Researcher: The target is an acyl-CoA thioester hydrolase from the Bacteroidota/Chlorobiota group.

Target sequence: MPDDVPDALPDGAQHVHTTDLAVRWGDMDAVGHVNNSRFFSYFEEARVEWLKATLDAATFAESGPVLAHASCDFERPVHHPATLHLDVYAERPGRSSLTTHYAARLDGSGDAAAFGTAVLVWVSAESGDPVPMPDLGLE

Starting nanobody, numbered sequentially along the chain: EVQLVESGGGLVQPGGSLTLSCAASGFTFSTRDMAWYRQAPGKKRELVAFIWTDGDTAYMDSVKGRFTISRDNAKNSVYLQMNSLRAEDTAVYYCAALDTNTYRRSWGQGTLVTVSS

Co-folded model of the target and the binder:
């Protein structure tokens, strides 16, 4: 059985979401593999799926995440066609911030093609100021 | 500059239907989540329905099953189909565009819907 938490994750990170994403032909660069910048979009898609499944419309009306930082380690090229298995992990939330991690794997159990990190800050929809994290069901 | 222009409001009897439209300009429409809000007299503005860039939707419980939000990226437009209208649906309806970087809303001028019993 594959590890539930990749070895490189910080202690205390929790797995919160898995999704599959079919790589699009339009994601390829001139050399024939996925443009590295597209991984940030794949991570965002997975993150938004998680948050849609976790939060209700009333919460989204009042506050939501903005991206403060993003980074990615690119481990191996990805070519079309492919299905990426995206795992999302969340660290223990701060007062208004959350660090998330992403593993993109080919075919569900192989070596990761990329590992990503994103720092989110929850902000008020009305004022734009940081606000306390909503209840995301995290420990 | 972001511009949102609502239309389609009017007077309708209970049980009736209306379709609201919102024409958007001044931004890349396909990259923005969109929403409809409403404000009844003496009440604060409240979310009605939300639509993500991928077409997924969310609704407040008070309208779920009766209202449908949709978008047409080719026409830079968002719509609200309102069915089975009730007196409590009377409000000014506002189109909103979400700023991805700040989570703030840009607002249209509003269109009045009156459901007269």
């Amino acid at each position: 059985m594959p590890d539930d938490v990749p070895d490189a994750l910080p202690d205390g990170a929790q797995h919160v979401h898995t999704t599959d994403l079919a790589v699009r032909w339009g994601d390829m660069d001139a050399v024939g593999h996925v443009n590295n910048s597209r991984f940030f979009s794949y991570f965002e898609e997975a993150r938004v799926e998680w948050l849609k499944a976790t939060l209700d419309a009333a919460t989204f009306a009042e506050s939501g995440p903005v991206l403060a930082h993003a980074s990615c380690d690119f481990e191996r090229p990805v070519h079309h066609p492919a299905t990426l298995h995206l795992d999302v992990y969340a660290e223990r939330p701060g007062r208004s911030s959350l660090t998330t991690h992403y593993a993109a794997r080919l075919d569900g159990s192989g070596d990761a093609a990329a590992f990503g990190t994103a720092v989110l800050v929850w902000v008020s929809a009305e004022s734009g100021d940081p606000v306390p994290m909503p209840d995301l069901g995290l420990e | 500059e972001v511009q949102l222009v609502e239309s389609g409001g009017g007077l309708v009897q209970p049980g009736g239907s209306l379709t609201l439209s919102c024409a958007a300009s001044g931004f890349t429409f396909s990259t923005r989540d969109m929403a409809w809000y409403r404000q009844a007299p003496g009440k604060k503005r409240e979310l009605v329905a939300f639509i993500w860039t991928d077409g997924d939707t969310a609704y407040m419980d008070s309208v779920k099953g009766r209202f449908t939000i949709s978008r047409d990226n080719a026409k830079n437009s968002v719509y609200l189909q309102m069915n089975s209208l009730r007196a409590e649906d009377t409000a000014v309806y506002y189109c909103a565009a979400l700023d991805t970087n700040t989570y703030r809303r840009s607002w249209g001028q509003g269109t009045l819907v009156t459901v007269s019993s």

Modeller: Every structure and binding outcome here is predicted rather than measured.

Researcher: The first design pairs Y59W in CDR2 with Y103M in CDR3. Y59 only grazes target A57, while Y103 hydrogen-bonds to the target backbone at F60 and S63 and rests against those residues, G64 and A125. Does the pair tend to improve or spoil binding?

Modeller: It spoils predicted binding badly, and no reliable bound arrangement emerges. Losing the ring and hydroxyl of Y103 may be responsible, but Y59W could contribute. The starting nanobody remains the parent sequence.

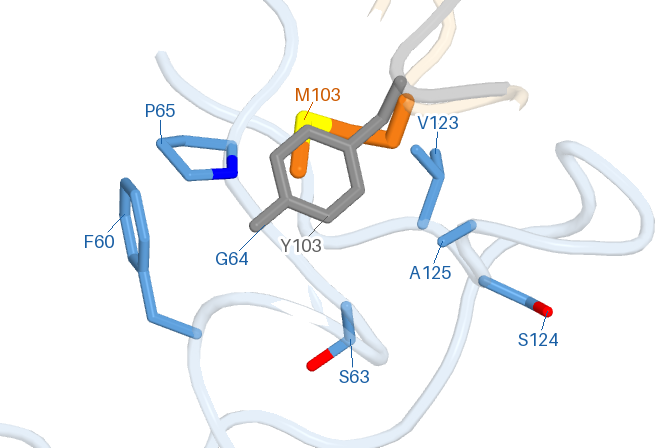
Y103M near target F60, S63, G64 and A125, with the old side chain gray, the new one orange and target residues blue. Here and below, any dashes link polar atoms that lie close in one sampled model; only those that persist from model to model count as bonds in the text.

Researcher: Assess whether D56E with Y103K damages binding. D56, in CDR2, forms a salt bridge with target K52, and Y103 holds the target backbone at F60 and S63.

Modeller: It does; predicted binding suffers severely. The nanobody has no convincing placement. Glutamate keeps the charge at 56, so I suspect the flexible, charged lysine replacing a packed ring, though the effects cannot be separated.

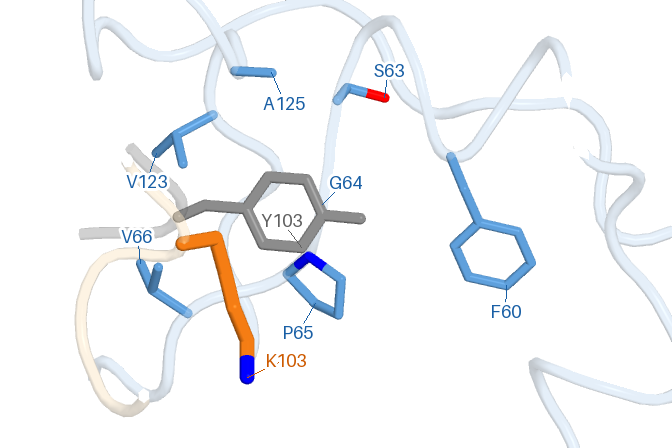
Y103K beside target F60, S63, G64 and P65.

Researcher: I only have budget for variants that improve binding. Does R104E qualify? This CDR3 arginine hydrogen-bonds to the backbone of target E126 and lies against E126 and S127.

Modeller: It doesn't; modelled binding drops steeply. The new contacts are uncertain, but a negative charge beside target E126 would plausibly be repelled.

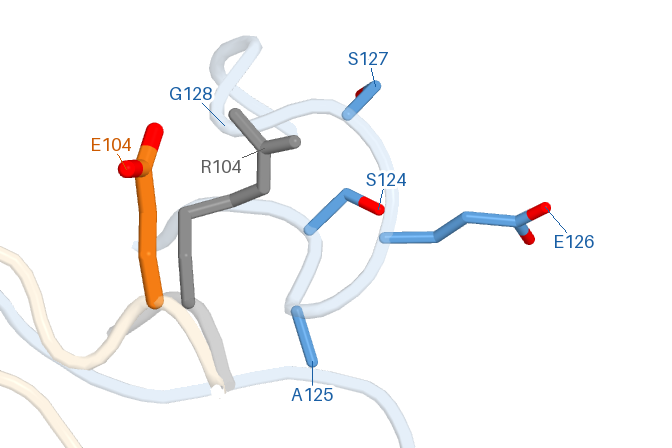
R104E laid onto the parent sequence's pose, near target E126, S127 and G128.

Researcher: W52 in CDR2 leans on target K52 and F60, and Y103 also meets F60. Is binding preserved, improved or reduced following W52P with Y103W?

Modeller: Greatly reduced in the prediction, with no dependable complex. Proline removes a broad packing surface and may distort CDR2, while tryptophan may be too bulky at 103. Either could explain it.

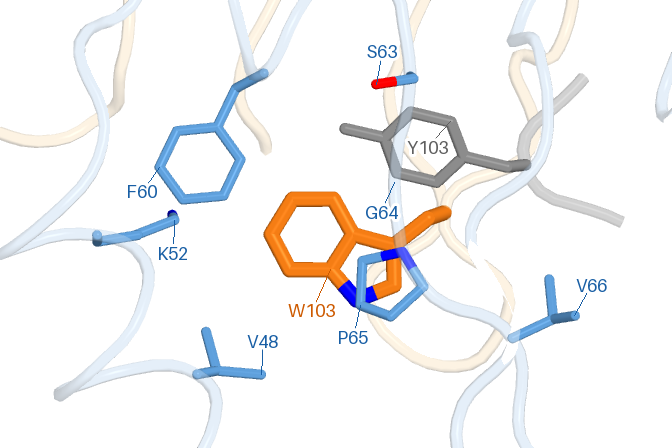
Y103W with target V48, K52, F60 and S63 through V66.

Researcher: How is the thermodynamic favourability of binding affected by Y103L with R104H? Both original residues bond to the target backbone, Y103 at F60 and S63, R104 at E126.

Modeller: It is predicted to fall sharply, and the binding geometry is unresolved. Changing two adjacent contact residues may loosen the whole CDR3 grip.

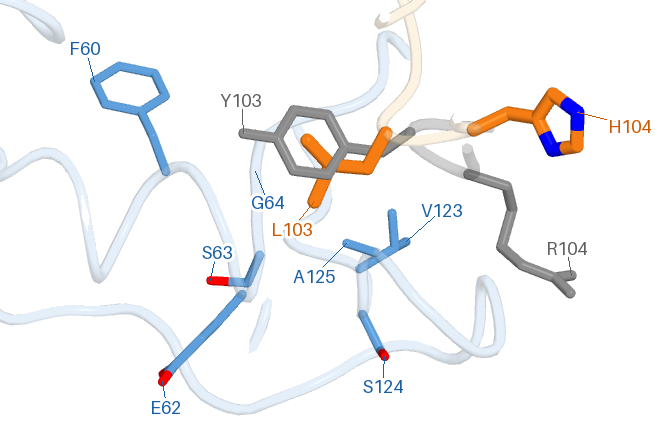
Y103L and R104H near target F60, S63, G64 and A125.

Researcher: Does Y103S alone tend to improve or spoil binding? It removes the ring lying across target F60, S63, G64 and A125.

Modeller: It tends to spoil predicted binding, so the parent sequence stands. Serine touches target G64 and hydrogen-bonds to the P65 backbone, while binder F50 settles against target F60. These contacts apparently cannot replace those of the larger tyrosine.

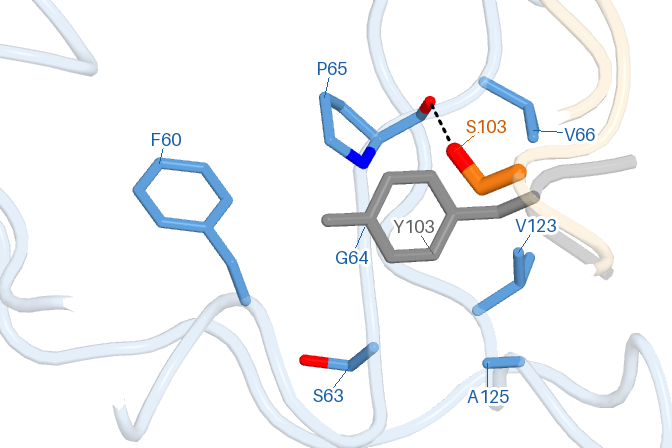
Y103S among target F60, S63, G64 and P65.

Researcher: Assess whether D33F with W52F damages binding. D33 in CDR1 has no consistent target contact, and W52 sits against target K52 and F60.

Modeller: It doesn't; predicted binding improves, and both mutations enter the parent sequence. F33 meets target V48 and F60, while F52 keeps the tryptophan's partners. Binder F50 gains target A61, and binder R105 gains a salt bridge to E62. Y103 picks up target P65 but loses A125 and its S63 hydrogen bond, and R104 stops packing against E126. Covering a hydrophobic patch with a ring in place of a charge is a plausible benefit, although neither mutation is isolated.

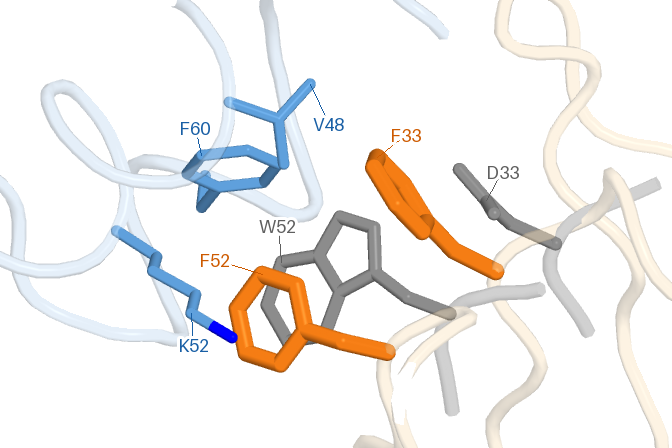
W52F and D33F with target V48, K52 and F60.

Researcher: Does A58S with Y103I earn a place in a budget reserved for better binders? Binder A58, in CDR2, brushes target A57. Y103 now bonds to the target's F60 backbone and contacts F60, S63, G64 and P65.

Modeller: It doesn't; computed binding goes far down, leaving no trustworthy interface. Branched isoleucine may fit poorly where a flat ring lies along the backbone, though A58S may share the blame.

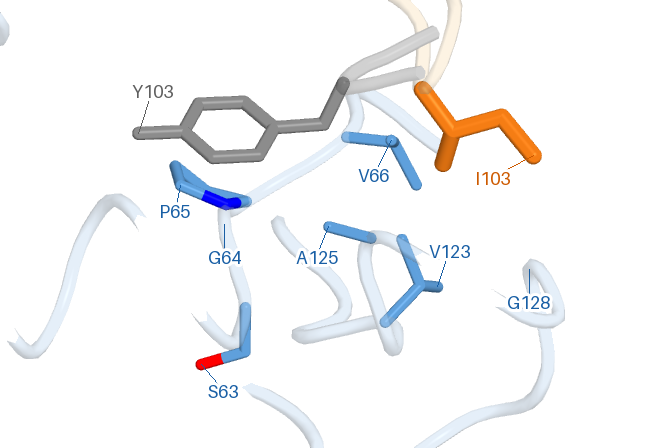
Y103I near target S63, G64, P65 and A125.

Researcher: In CDR3, T100 skims target E44 and P65. R105 forms salt bridges with target E62 and E126, bonds to the A61 backbone, and meets A125 through packing and a backbone-to-backbone hydrogen bond. Is binding preserved, improved or reduced following T100D with R105P?

Modeller: Heavily reduced, by prediction, with no credible docking. Proline lacks both the positive charge and the backbone NH, so it probably dismantles that network. Aspartate near target E44 could add repulsion.

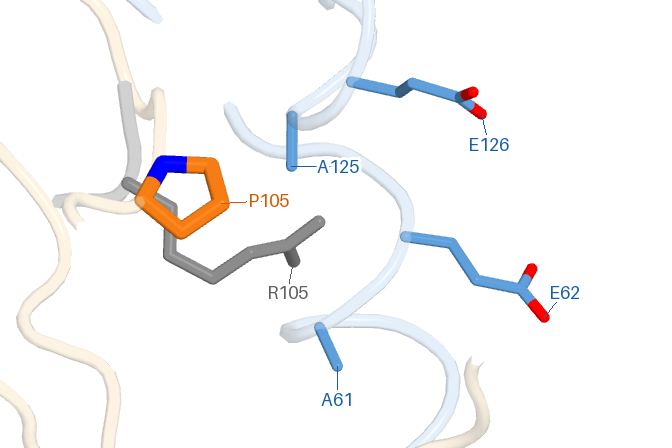
R105P beside target A61, E62, A125 and E126.

Researcher: How does F33L affect the favourability of binding? F33 covers target V48 and F60.

Modeller: It goes down a long way in the prediction. Leucine makes only a glancing contact with F60, suggesting that hydrophobicity is insufficient without a ring's reach and flat face.

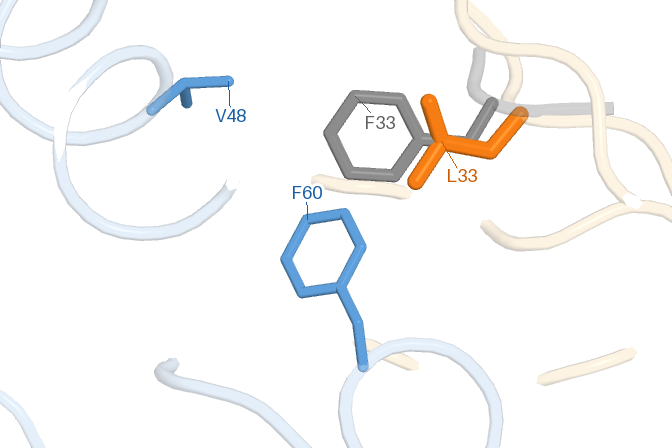
F33L with target V48 and F60.

Researcher: And does F33Y, replacing that same ring against target V48 and F60, tend to improve or spoil binding?

Modeller: It tends to improve predicted binding and joins the parent sequence. Y33 rests on F60 without the V48 contact, and binder framework residue L47 gains target A58. Keeping the ring probably preserves the F60 packing, but the contacts don't explain why the hydroxyl helps.

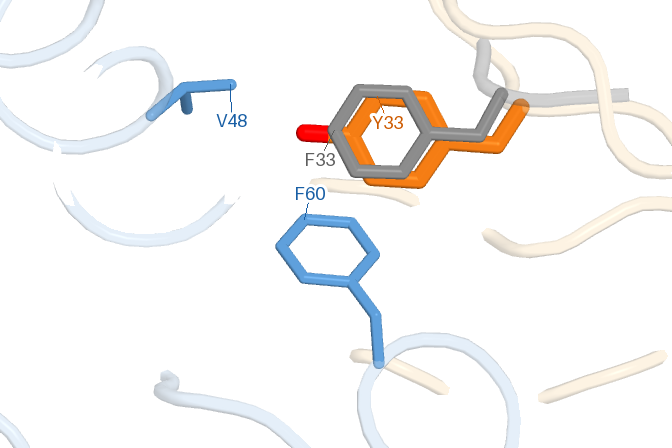
F33Y with target V48 and F60.

Researcher: Assess whether R32Y with N101Y damages binding. R32 in CDR1 has no lasting target contact, and N101 in CDR3 just reaches target V66.

Modeller: It doesn't; modelled binding improves, and both are carried forward. Y32 still has no steady partner and Y101 still only brushes V66, so the contacts reveal neither the reason nor which mutation matters.

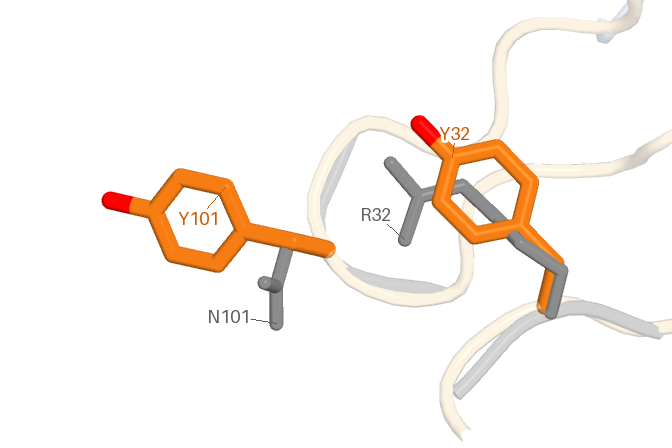
N101Y and R32Y, with no target residue close enough to be drawn.

Researcher: With my budget limited to improvements, does A58I with R105M qualify? Binder A58 grazes target A57, while R105 engages target A61, E62, A125 and E126.

Modeller: It doesn't; expected binding falls markedly. I58 packs against target A57, but M105 keeps only the backbone bond to A125. Binder Y37 also loses its hydrogen bond to target E62, L47 its contact with target A58, and D56 its packing against K52. The missing salt bridges are a likely cause, though A58I is not cleared.

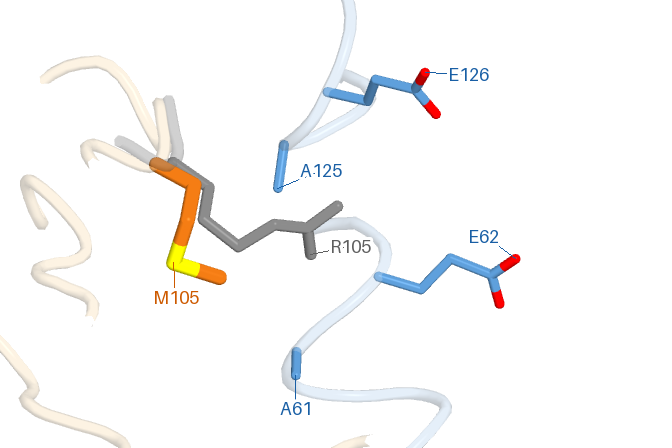
R105M beside target A61, E62, A125 and E126.

Researcher: Is binding preserved, improved or reduced following Y33A? Y33 lies against target F60.

Modeller: Strongly reduced, according to the prediction. Alanine makes no stable contact, and binder F50 also leaves F60. Binder L47 shifts from target A58 to A61, and Y103 regains F60 packing and the S63 backbone bond, evidently without compensating. As with leucine, the missing ring seems to be the problem.

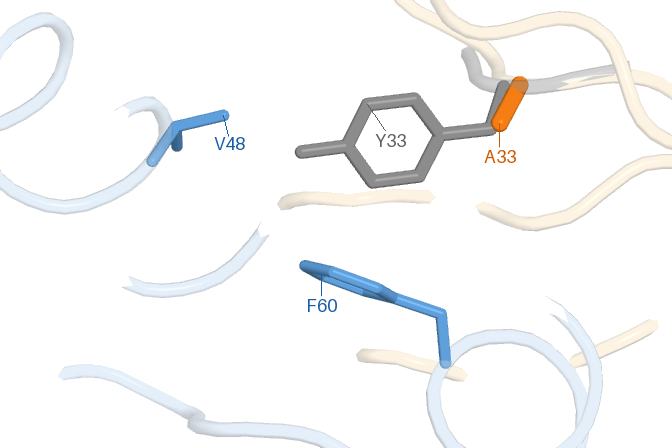
Y33A with target V48 and F60.

Researcher: How is the favourability of binding affected by T57A with Y103F? Binder T57, in CDR2, has no regular target contact. Y103 bonds to the target's F60 backbone and lies along S63, G64 and P65.

Modeller: It is essentially unaffected in the prediction, so the parent sequence is kept. The new alanine has no steady partner. F103 loses the hydrogen bond but contacts target F60, S63, G64, P65 and A125. Binder L47 gains target A61, F52 gains V48, and D56 loses its packing against K52. The ring at 103 appears to matter more than its hydroxyl.

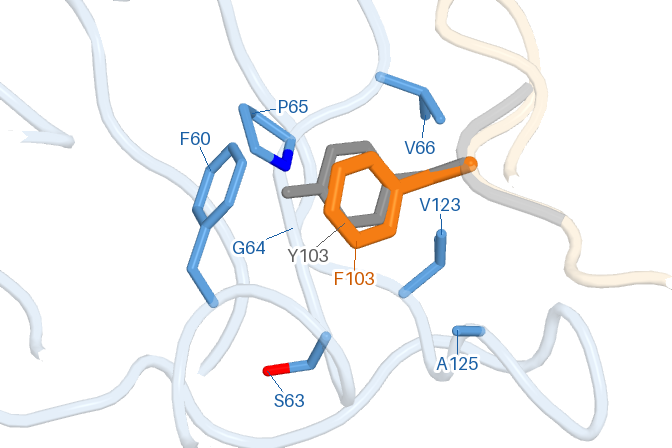
Y103F among target F60, S63, G64, P65 and A125.

Researcher: Which design ranks highest overall?

Modeller: The one carrying R32Y, D33Y, W52F and N101Y. It has a confidently modelled interface and is predicted to bind far better than the starting nanobody.

Its sequence: EVQLVESGGGLVQPGGSLTLSCAASGFTFSTYYMAWYRQAPGKKRELVAFIFTDGDTAYMDSVKGRFTISRDNAKNSVYLQMNSLRAEDTAVYYCAALDTYTYRRSWGQGTLVTVSS

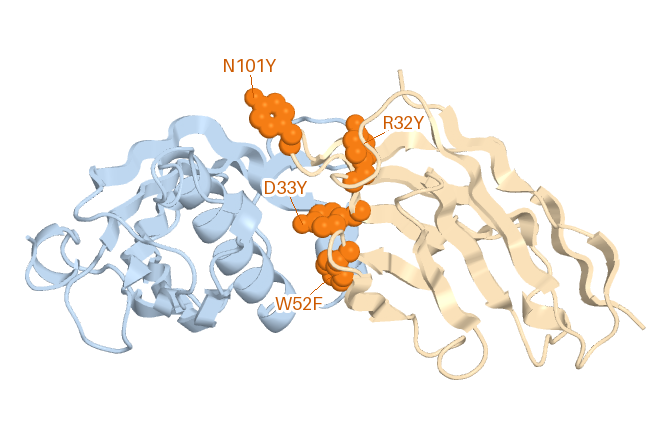
The whole final complex, with the target pale blue, the binder pale orange and side chains that differ from the start as orange spheres.

Researcher: What does this target want from a binder?

Modeller: The predictions favour aromatic rings around target F60, flanked by complementary charges. Binder positions 33, 50 and 52 supply those rings, with tyrosine ahead of phenylalanine at 33. At 103, either tyrosine or phenylalanine suits the target stretch from S63 to P65.

The favoured design also keeps binder D54 and D56 against target K52, R105 paired with target E62 and E126, and R104 beside target S127 and G128. From the framework, Y37 bonds to target E62 and L47 contacts target A57 and A58. Binder Y32 and Y101 are favoured as a pair, for unclear reasons.

The predictions argue against leucine or alanine at 33, serine at 103 and glutamate at 104. With less certainty, because these mutations come in pairs, they also discourage proline at 52, histidine at 104, proline or methionine at 105, and aliphatic residues, lysine or tryptophan at 103.